# Tuning a minibinder against a ribonucleotide reductase activating protein

The starting design was a 73-residue minibinder directed at the anaerobic ribonucleoside-triphosphate reductase activating protein of Epilithonimonas vandammei, possibly a single domain of it.

Target sequence: MLNPETFEKLLLKYSETITCVIFMGGEWSCLELLILINIVKEFSLKVALYTGLNEKQIQRKYPELLNILDFIKTGKWISSLGGLDKLKTNQILKDLRSGEILNKYFLH

Starting design: MEVEVKKISREEKEELLKRGNYRRILVIFKSGRVVEFIKDIGTNELYVENENEKISEDEKQAAKLILLEALLN

A model of the two together, with the target as the first chain:
């Protein structure tokens, strides 16, 4: 239960010492999430969303998120496929500004 | 290689922040819970503050984004 005023005060506390804010889910309350994302952008910070949906689902249901986020991680956790550090993973971390898939940076 | 997230005490965090060789991100859950992850660049250790419960796989994956800090800035 994070309202915009409380969130802005939180970011004032951290703004000089962080580079990115990651939201773990929350797309089903998209208008509320967009408000928080815009606050992050006012502090000139990068913003990411981790979701269990795939990119086609996000594009169909929440296209406005793809326009405002810097990064998105799509794909639900499937234990047999592993995470971003596994070649066979169903999870994709994408830089939405360039279109680059960033998974390769986790494969060491 | 597995990245292990360790707990950090308030005193240890204050010393780490004073030394200035760190990277930090905030993770926001839909519940409103906020978790701070800190990487000590000198030791390559990854820390979480005030986490008394198990760290989920989603949280561990989020912490790995801090490893891309150079790409974020």
């Amino acid at each position: 239960m994070l309202n915009p005023e409380t969130f802005e005060k939180l970011l004032l506390k951290y703004s000089e010492t962080i580079t990115c804010v990651i939201f773990m889910g929350g797309e089903w309350s998209c208008l509320e999430l967009l408000i928080l994302i815009n606050i992050v952008k006012e502090f000139s910070l990068k913003v990411a969303l981790y979701t269990g949906l795939n990119e086609k689902q996000i594009q169909r249901k929440y296209p406005e998120l793809l326009n405002i986020l810097d990064f998105i991680k799509t794909g639900k956790w499937i234990s047999s496929l592993g995470g971003l550090d596994k070649l066979k993973t169903n999870q994709i971390l994408k830089d939405l500004r360039s279109g680059e898939i960033l998974n390769k940076y986790f494969l060491h | 290689m597995e990245v292990e997230v360790k707990k950090i005490s308030r005193e240890e965090k204050e010393e780490l922040l004073k030394r200035g060789n760190y990277r930090r991100i905030l993770v926001i859950f839909k519940s409103g819970r906020v978790v701070e992850f800190i990487k000590d660049i000198g030791t390559n250790e990854l820390y979480v503050e005030n986490e008394n419960e198990k760290i989920s796989e989603d949280e561990k994956q989020a912490a790995k984004l801090i490893l891309l800090e150079a790409l974020l800035n």

The binder's first strand lay along the target strand spanning C20 to M24, with binder L26 and I28 joined to it by backbone hydrogen bonds. The binder's second helix covered a neighboring surface that included target Y50, W77, D85, Y105 and F106.

Every structure and binding outcome here was predicted by computation, not measured. Each variant carried substitutions in the binder and was compared with the baseline, the best design up to that point.

## 1. I28L + Q61E

Computed binding went down with I28L + Q61E. In the first strand, binder L28 kept its backbone bonds but exchanged contact with target V21 for target L2. In the second helix, binder E61 still bonded through its backbone to target Y50 and now also rested against it. Leucine may have fitted less well than the beta-branched isoleucine, but neither substitution was tested alone here.

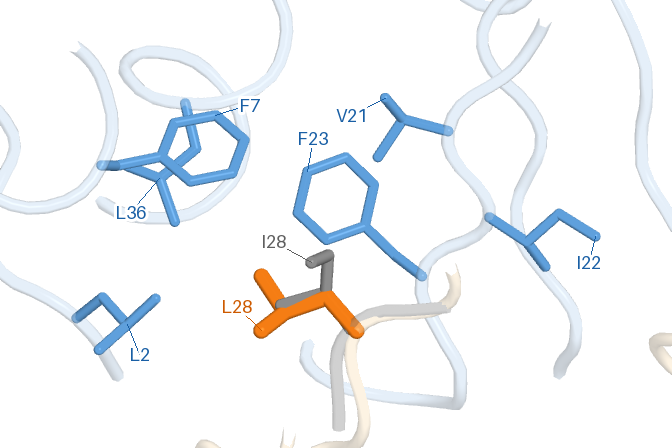
I28L near target L2, F7, V21 and F23, with the old side chain gray, the new one orange and target residues blue. Throughout, dashed lines are the polar contacts of just the one model drawn; the text goes by what most predictions agree on, which may be fewer bonds.

## 2. L68F

L68F left computed binding essentially level, and the baseline stayed. Both side chains reached from the second helix to target Y105 and F106. This aromatic patch apparently accepted either hydrophobic residue without rewarding the ring.

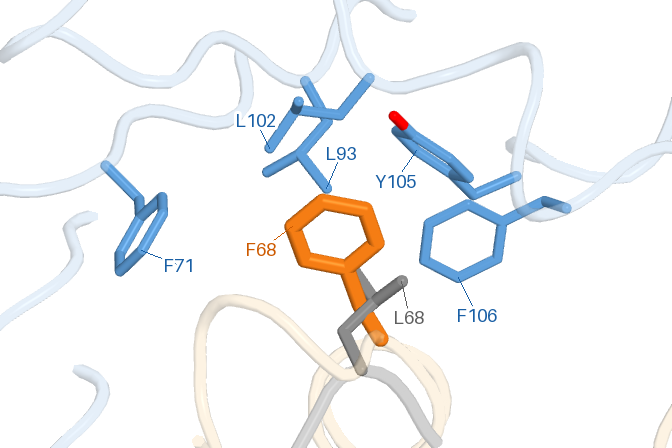
L68F with target L102, Y105 and F106.

## 3. F29Y + V35I

F29Y + V35I came out ahead in the prediction and became the baseline. Binder Y29, ending the first strand, lay against target M24 as phenylalanine had, preserving a favorable pairing of an aromatic ring with methionine. Binder position 35 made no lasting target contact in either form. Elsewhere, binder A62 reached target I22 and binder V34 left target L10. These small shifts did not reveal which substitution helped.

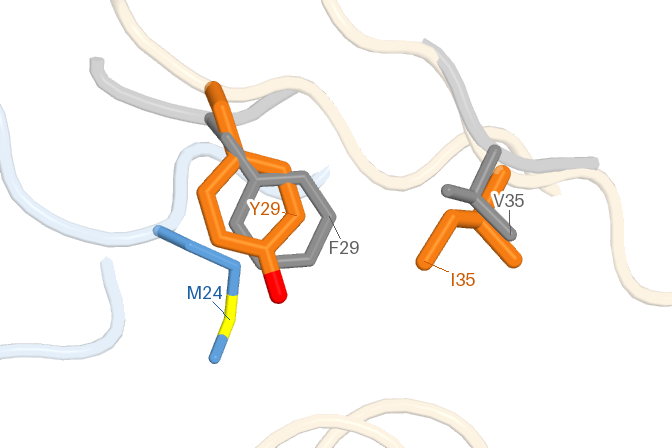
F29Y + V35I, shown with target M24.

## 4. V5I + E69L

With V5I + E69L, computed binding fell. Binder loop position 5 stayed clear of the target. In the second helix, binder L69 added target C20 and F71 to the glutamate's contact with target T19. The wider contact did not pay off, perhaps because a polar side chain suited this spot better.

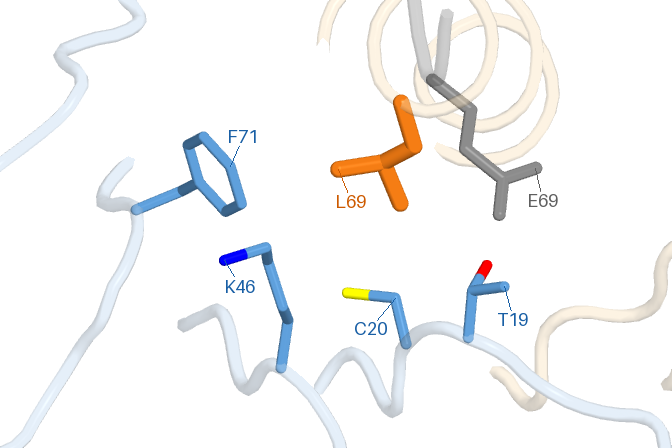
E69L among target T19, C20, K46 and F71.

## 5. Y29L + Q61E

Y29L + Q61E finished behind in the prediction. Binder L29 still met target M24, but without a ring. Binder E61 lost the glutamine's hydrogen bond to the backbone of target L84, bonded through its own backbone to target Y50, and touched target W77 and G83. It also sat near the like charge of target D85. Either that repulsion or the missing ring could have been responsible.

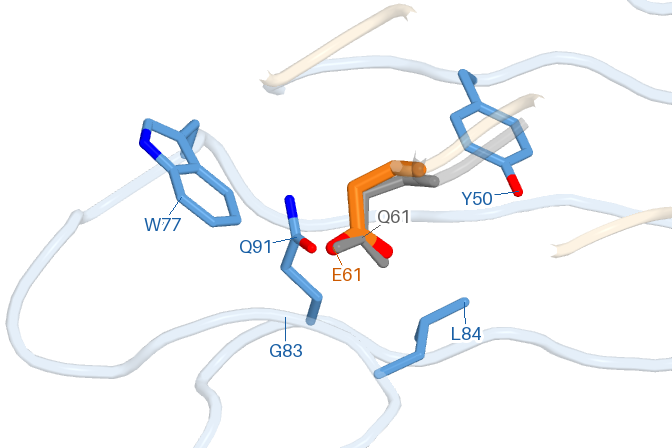
Q61E near target Y50, W77, G83 and L84.

## 6. R24L + L26F

Computed binding dropped for R24L + L26F, both in the first strand. Binder L24 remained against target Y14, T17 and I18, but a backbone bond replaced the arginine's side-chain hydrogen bond to target T17. Binder F26 extended to target L10 and L11. The ring may have crowded this hydrophobic groove, or the arginine's polar tip may have been missed.

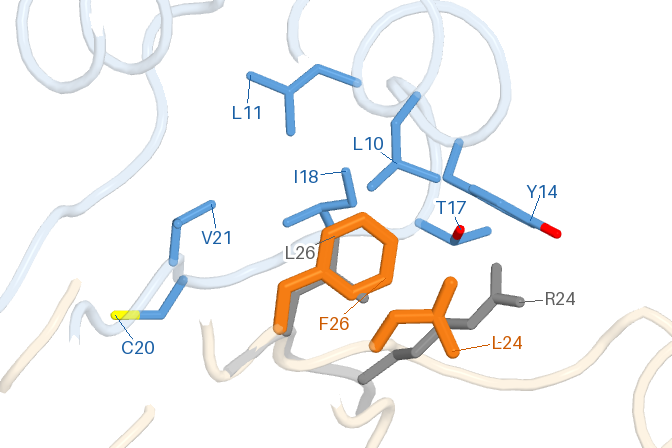
R24L + L26F beside target L10, L11, Y14, T17 and I18.

## 7. K30Y

K30Y made no real difference to computed binding and was not kept. In the loop after the first strand, binder K30 had leaned on target W28. Tyrosine also covered target M1, G26 and S29, and hydrogen-bonded to target M1, S29 and E32. Meanwhile, binder L26 left target Y14 and binder E69 left target T19, so gains and losses may have canceled.

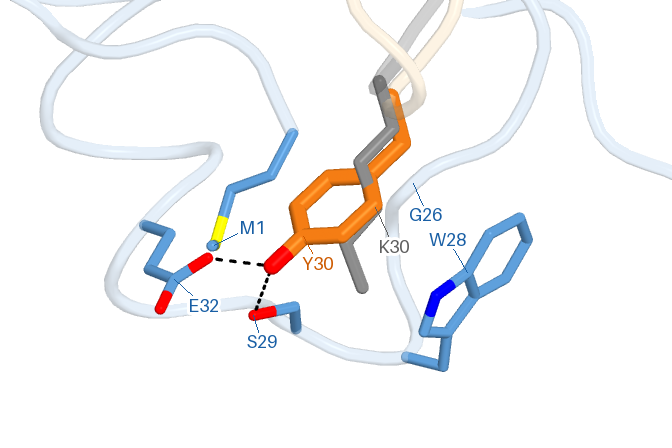
K30Y with target M1, G26, W28, S29 and E32.

## 8. G32Y + L71V

The prediction put G32Y + L71V behind the baseline. Binder G32, in the second strand, had only grazed target L2, whereas tyrosine rested on target M1. Binder V71 kept the leucine's helix contact with target Y105. The contacts left the decline unexplained, though glycine permits backbone angles that tyrosine resists, and valine favors helices less than leucine does.

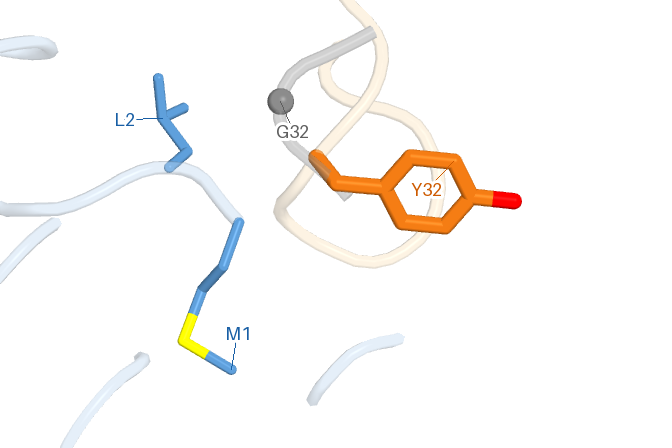
G32Y next to target M1 and L2.

## 9. Y29V + Q61W

Y29V + Q61W lowered computed binding. Binder V29 still touched target M24. Binder W61 lay against target L84, D85 and F106 but gave up the hydrogen bond to the target L84 backbone. As in variant 5, both that bond and the ring at binder position 29 were gone, so their effects remained entangled.

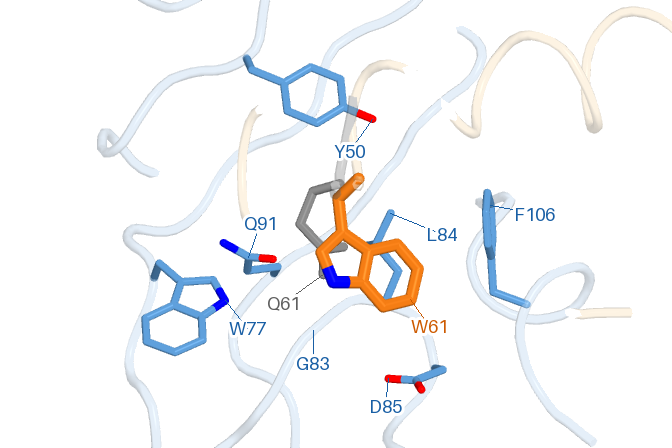
Q61W near target L84, D85 and F106.

## 10. I25V + L26V

Computed binding went down sharply with I25V + L26V. Binder V25 kept target I22 but no longer reached target C20. Binder V26 stayed against target Y14 and I18 and added target V21, yet lost its backbone bond to target C20. Shortening both side chains probably loosened the pairing of the strands.

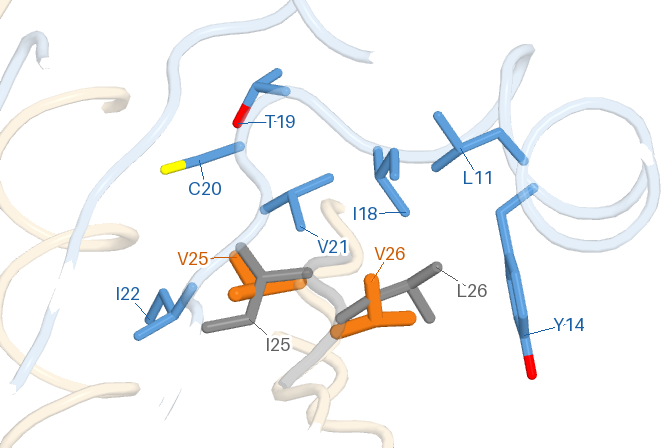
I25V + L26V along target Y14, I18, C20, V21 and I22.

## 11. S31E + K64N

S31E + K64N came out far behind in the prediction. Binder loop position 31 only brushed target M1 and L2 before and after, and binder N64 retained the lysine's contact with target F106. Those contacts did not account for the drop. One possibility was the loss of positive charge near target D85, which had formed a salt bridge with binder K64 in the starting design.

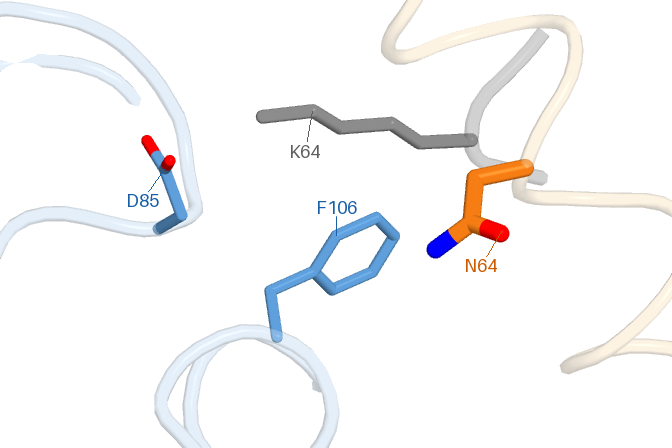
K64N with target D85 and F106.

## 12. Q61E

On its own, Q61E raised computed binding and was carried forward. Binder E61 kept a hydrogen bond to the backbone of target L84 and added contact with target W77 and G83, plausibly seating the helix more snugly against these loops. Variant 5 had started from the same baseline, so its decline now pointed to Y29L.

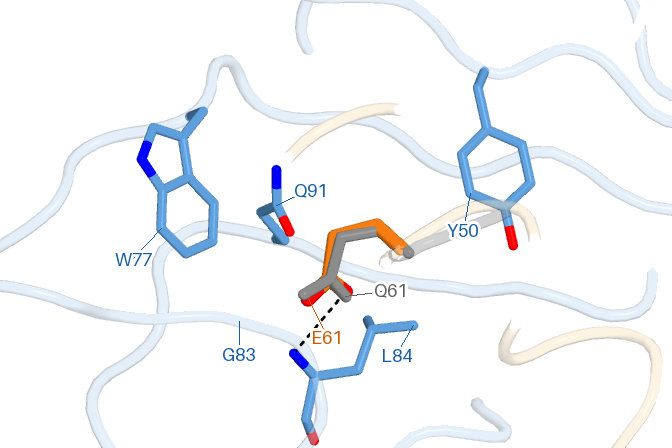
Q61E among target Y50, W77, G83 and L84.

## 13. L26R + I28V

L26R + I28V sent computed binding steeply down, and the binder adopted a different pose. Binder R26 left target Y14 and I18 for target I22 and M24. Binder V28 left target F7, V21 and F23, and its backbone paired with target T19 and C20 instead of I22 and M24. A charge in the hydrophobic groove, together with a smaller neighbor, likely undid the original alignment.

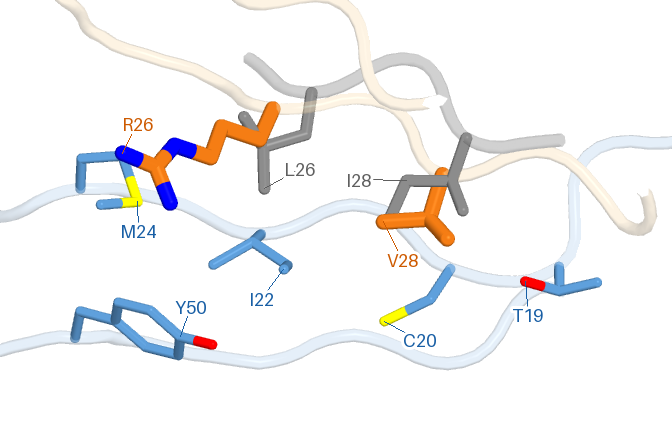
L26R + I28V with target T19, C20, I22 and M24, the old binder laid onto the new pose.

## 14. E57K + A62R

E57K + A62R fell far behind in the prediction, which could not place the binder reliably. In the baseline's second helix, E57 had touched target W77, and A62 had nestled against target I22 and Y50. Arginine may have been too large for the alanine's space, though the charge reversal at binder position 57 could also have contributed.

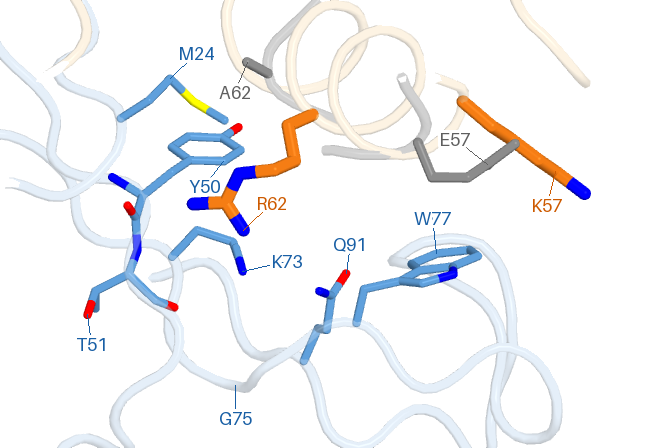
E57K + A62R laid onto the earlier design's pose, near target M24, Y50, K73 and W77.

## 15. I25W + K30W

Computed binding went up with I25W + K30W, which became the baseline. Binder W25 touched target C20, as isoleucine had. In this baseline, binder K30 had hydrogen-bonded to target S29 and formed a salt bridge with target E32. Tryptophan gave up those bonds but spread across target M1, G26, W28, S29, E32 and L33. Binder M1 and V3 also reached target F106, while the first strand lost backbone bonds to target T19 and C20.

The indole's broad coverage was a plausible benefit. However, tyrosine at binder position 30 had been neutral despite added contacts, and neither tryptophan was tested alone.

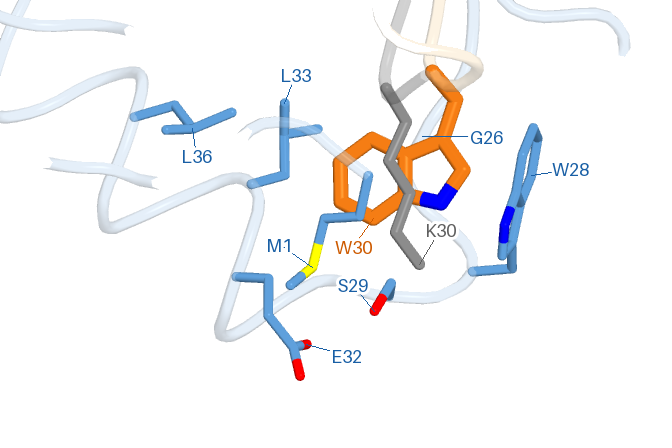
K30W with target M1, G26, W28, S29, E32 and L33.

## 16. Y29L

Y29L alone caused a large fall in computed binding. Binder L29 still touched target M24, and the only contact lost was between binder E61 and target G83. Together with variants 5 and 9, this suggested that the aromatic ring mattered, perhaps by covering the methionine better or by bracing the binder's own fold.

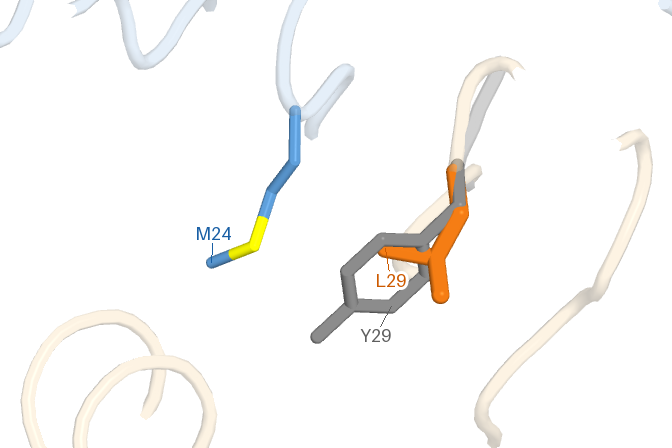
Y29L beside target M24.

## 17. K64L + L68M

The prediction left K64L + L68M far behind. Binder K64 had touched target L84, D85 and F106, forming a salt bridge with D85, whereas leucine kept only F106. Binder M68 held target Y105 and F106 but lost L102, and binder E61 slipped off target W77 and G83. Losing the lysine was a likely cause, consistent with variant 11, although both variants carried another substitution.

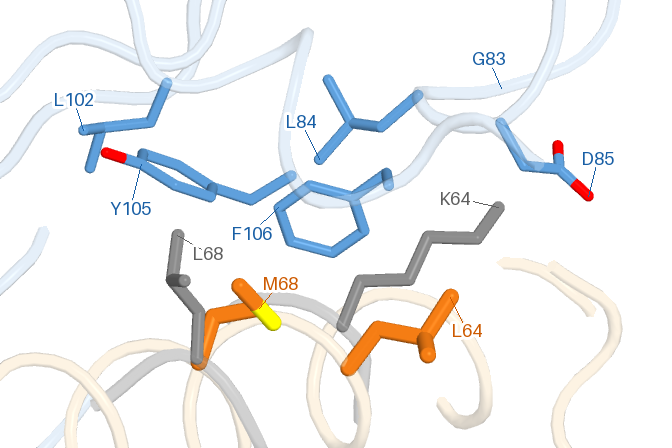
K64L + L68M near target L84, D85, L102, Y105 and F106.

## 18. N21G + D58E

Computed binding declined heavily with N21G + D58E. Binder loop position 21 had no persistent target contact in either form, and helix position 58 only skimmed target M24 as aspartate or glutamate. The contacts offered no explanation, though glycine might have made the loop before the first strand too flexible.

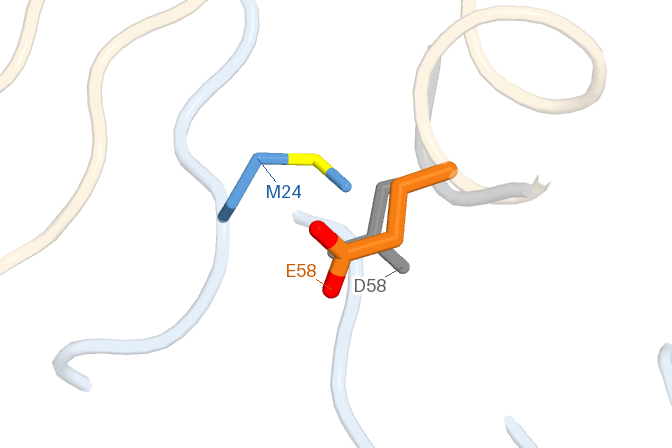
D58E next to target M24.

## 19. D58E + A63G

D58E + A63G also ended far behind in the prediction. This time binder E58 reached target M24, Y50 and W77 and formed a salt bridge with target K73. Binder position 63 stayed off the target, while binder M1 and V3 lost target F106. Glycine may have weakened the helix, but D58E was common to this variant and the previous one and could itself have been harmful.

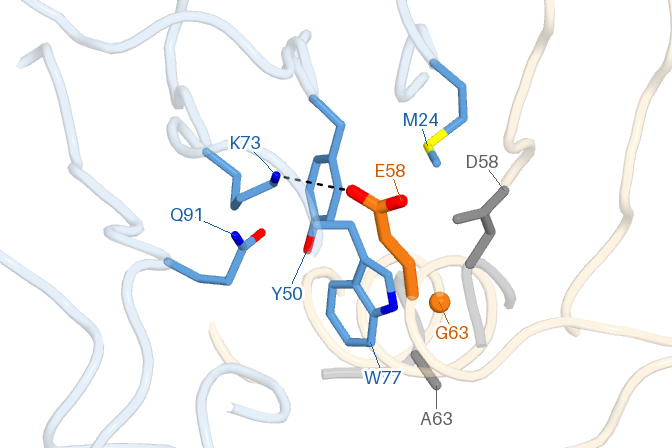
D58E + A63G with target M24, Y50, K73 and W77.

## The final design and what the target wants

The best design was variant 15, carrying I25W + F29Y + K30W + V35I + Q61E. It came out far ahead of the start in the prediction, with an interface modelled with confidence.

Final design: MEVEVKKISREEKEELLKRGNYRRWLVIYWSGRVIEFIKDIGTNELYVENENEKISEDEKEAAKLILLEALLN

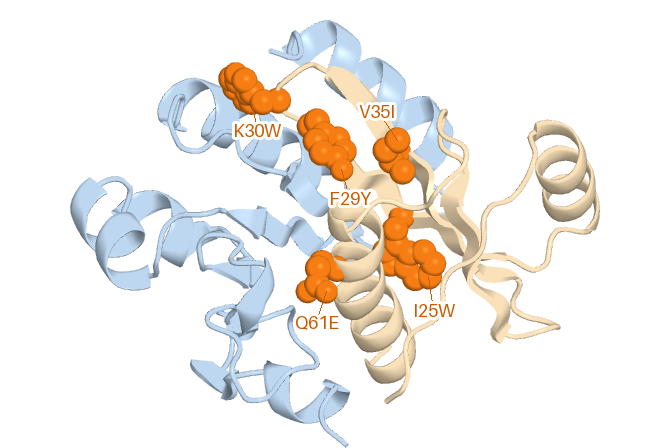
The final complex, with the target pale blue, the binder pale orange and side chains that differ from the start as orange spheres.

The predictions favored a binder strand paired with target I22 and M24, with hydrophobic L26 and I28 facing the groove lined by target F7, Y14, I18 and F23. An aromatic residue at binder position 29, against target M24, was the best-supported side-chain preference. Tryptophans at binder positions 25 and 30 were favored as a pair, and binder R24 supplied a hydrogen bond to target T17.

Along the binder's helix, the predictions favored glutamate at 61 by the target L84 backbone, lysine at 64 opposite target D85, and leucine or phenylalanine at 68 against target Y105 and F106. Paired substitutions suggested keeping binder position 62 small and position 69 polar, as E69 ultimately formed a salt bridge with target K46.

The changes to avoid, mostly inferred from pairs, were shortening or charging the strand's hydrophobic anchors, removing the ring at binder position 29 or the lysine at 64, and introducing glycine even away from the interface. Added contacts alone were a poor guide to computed binding.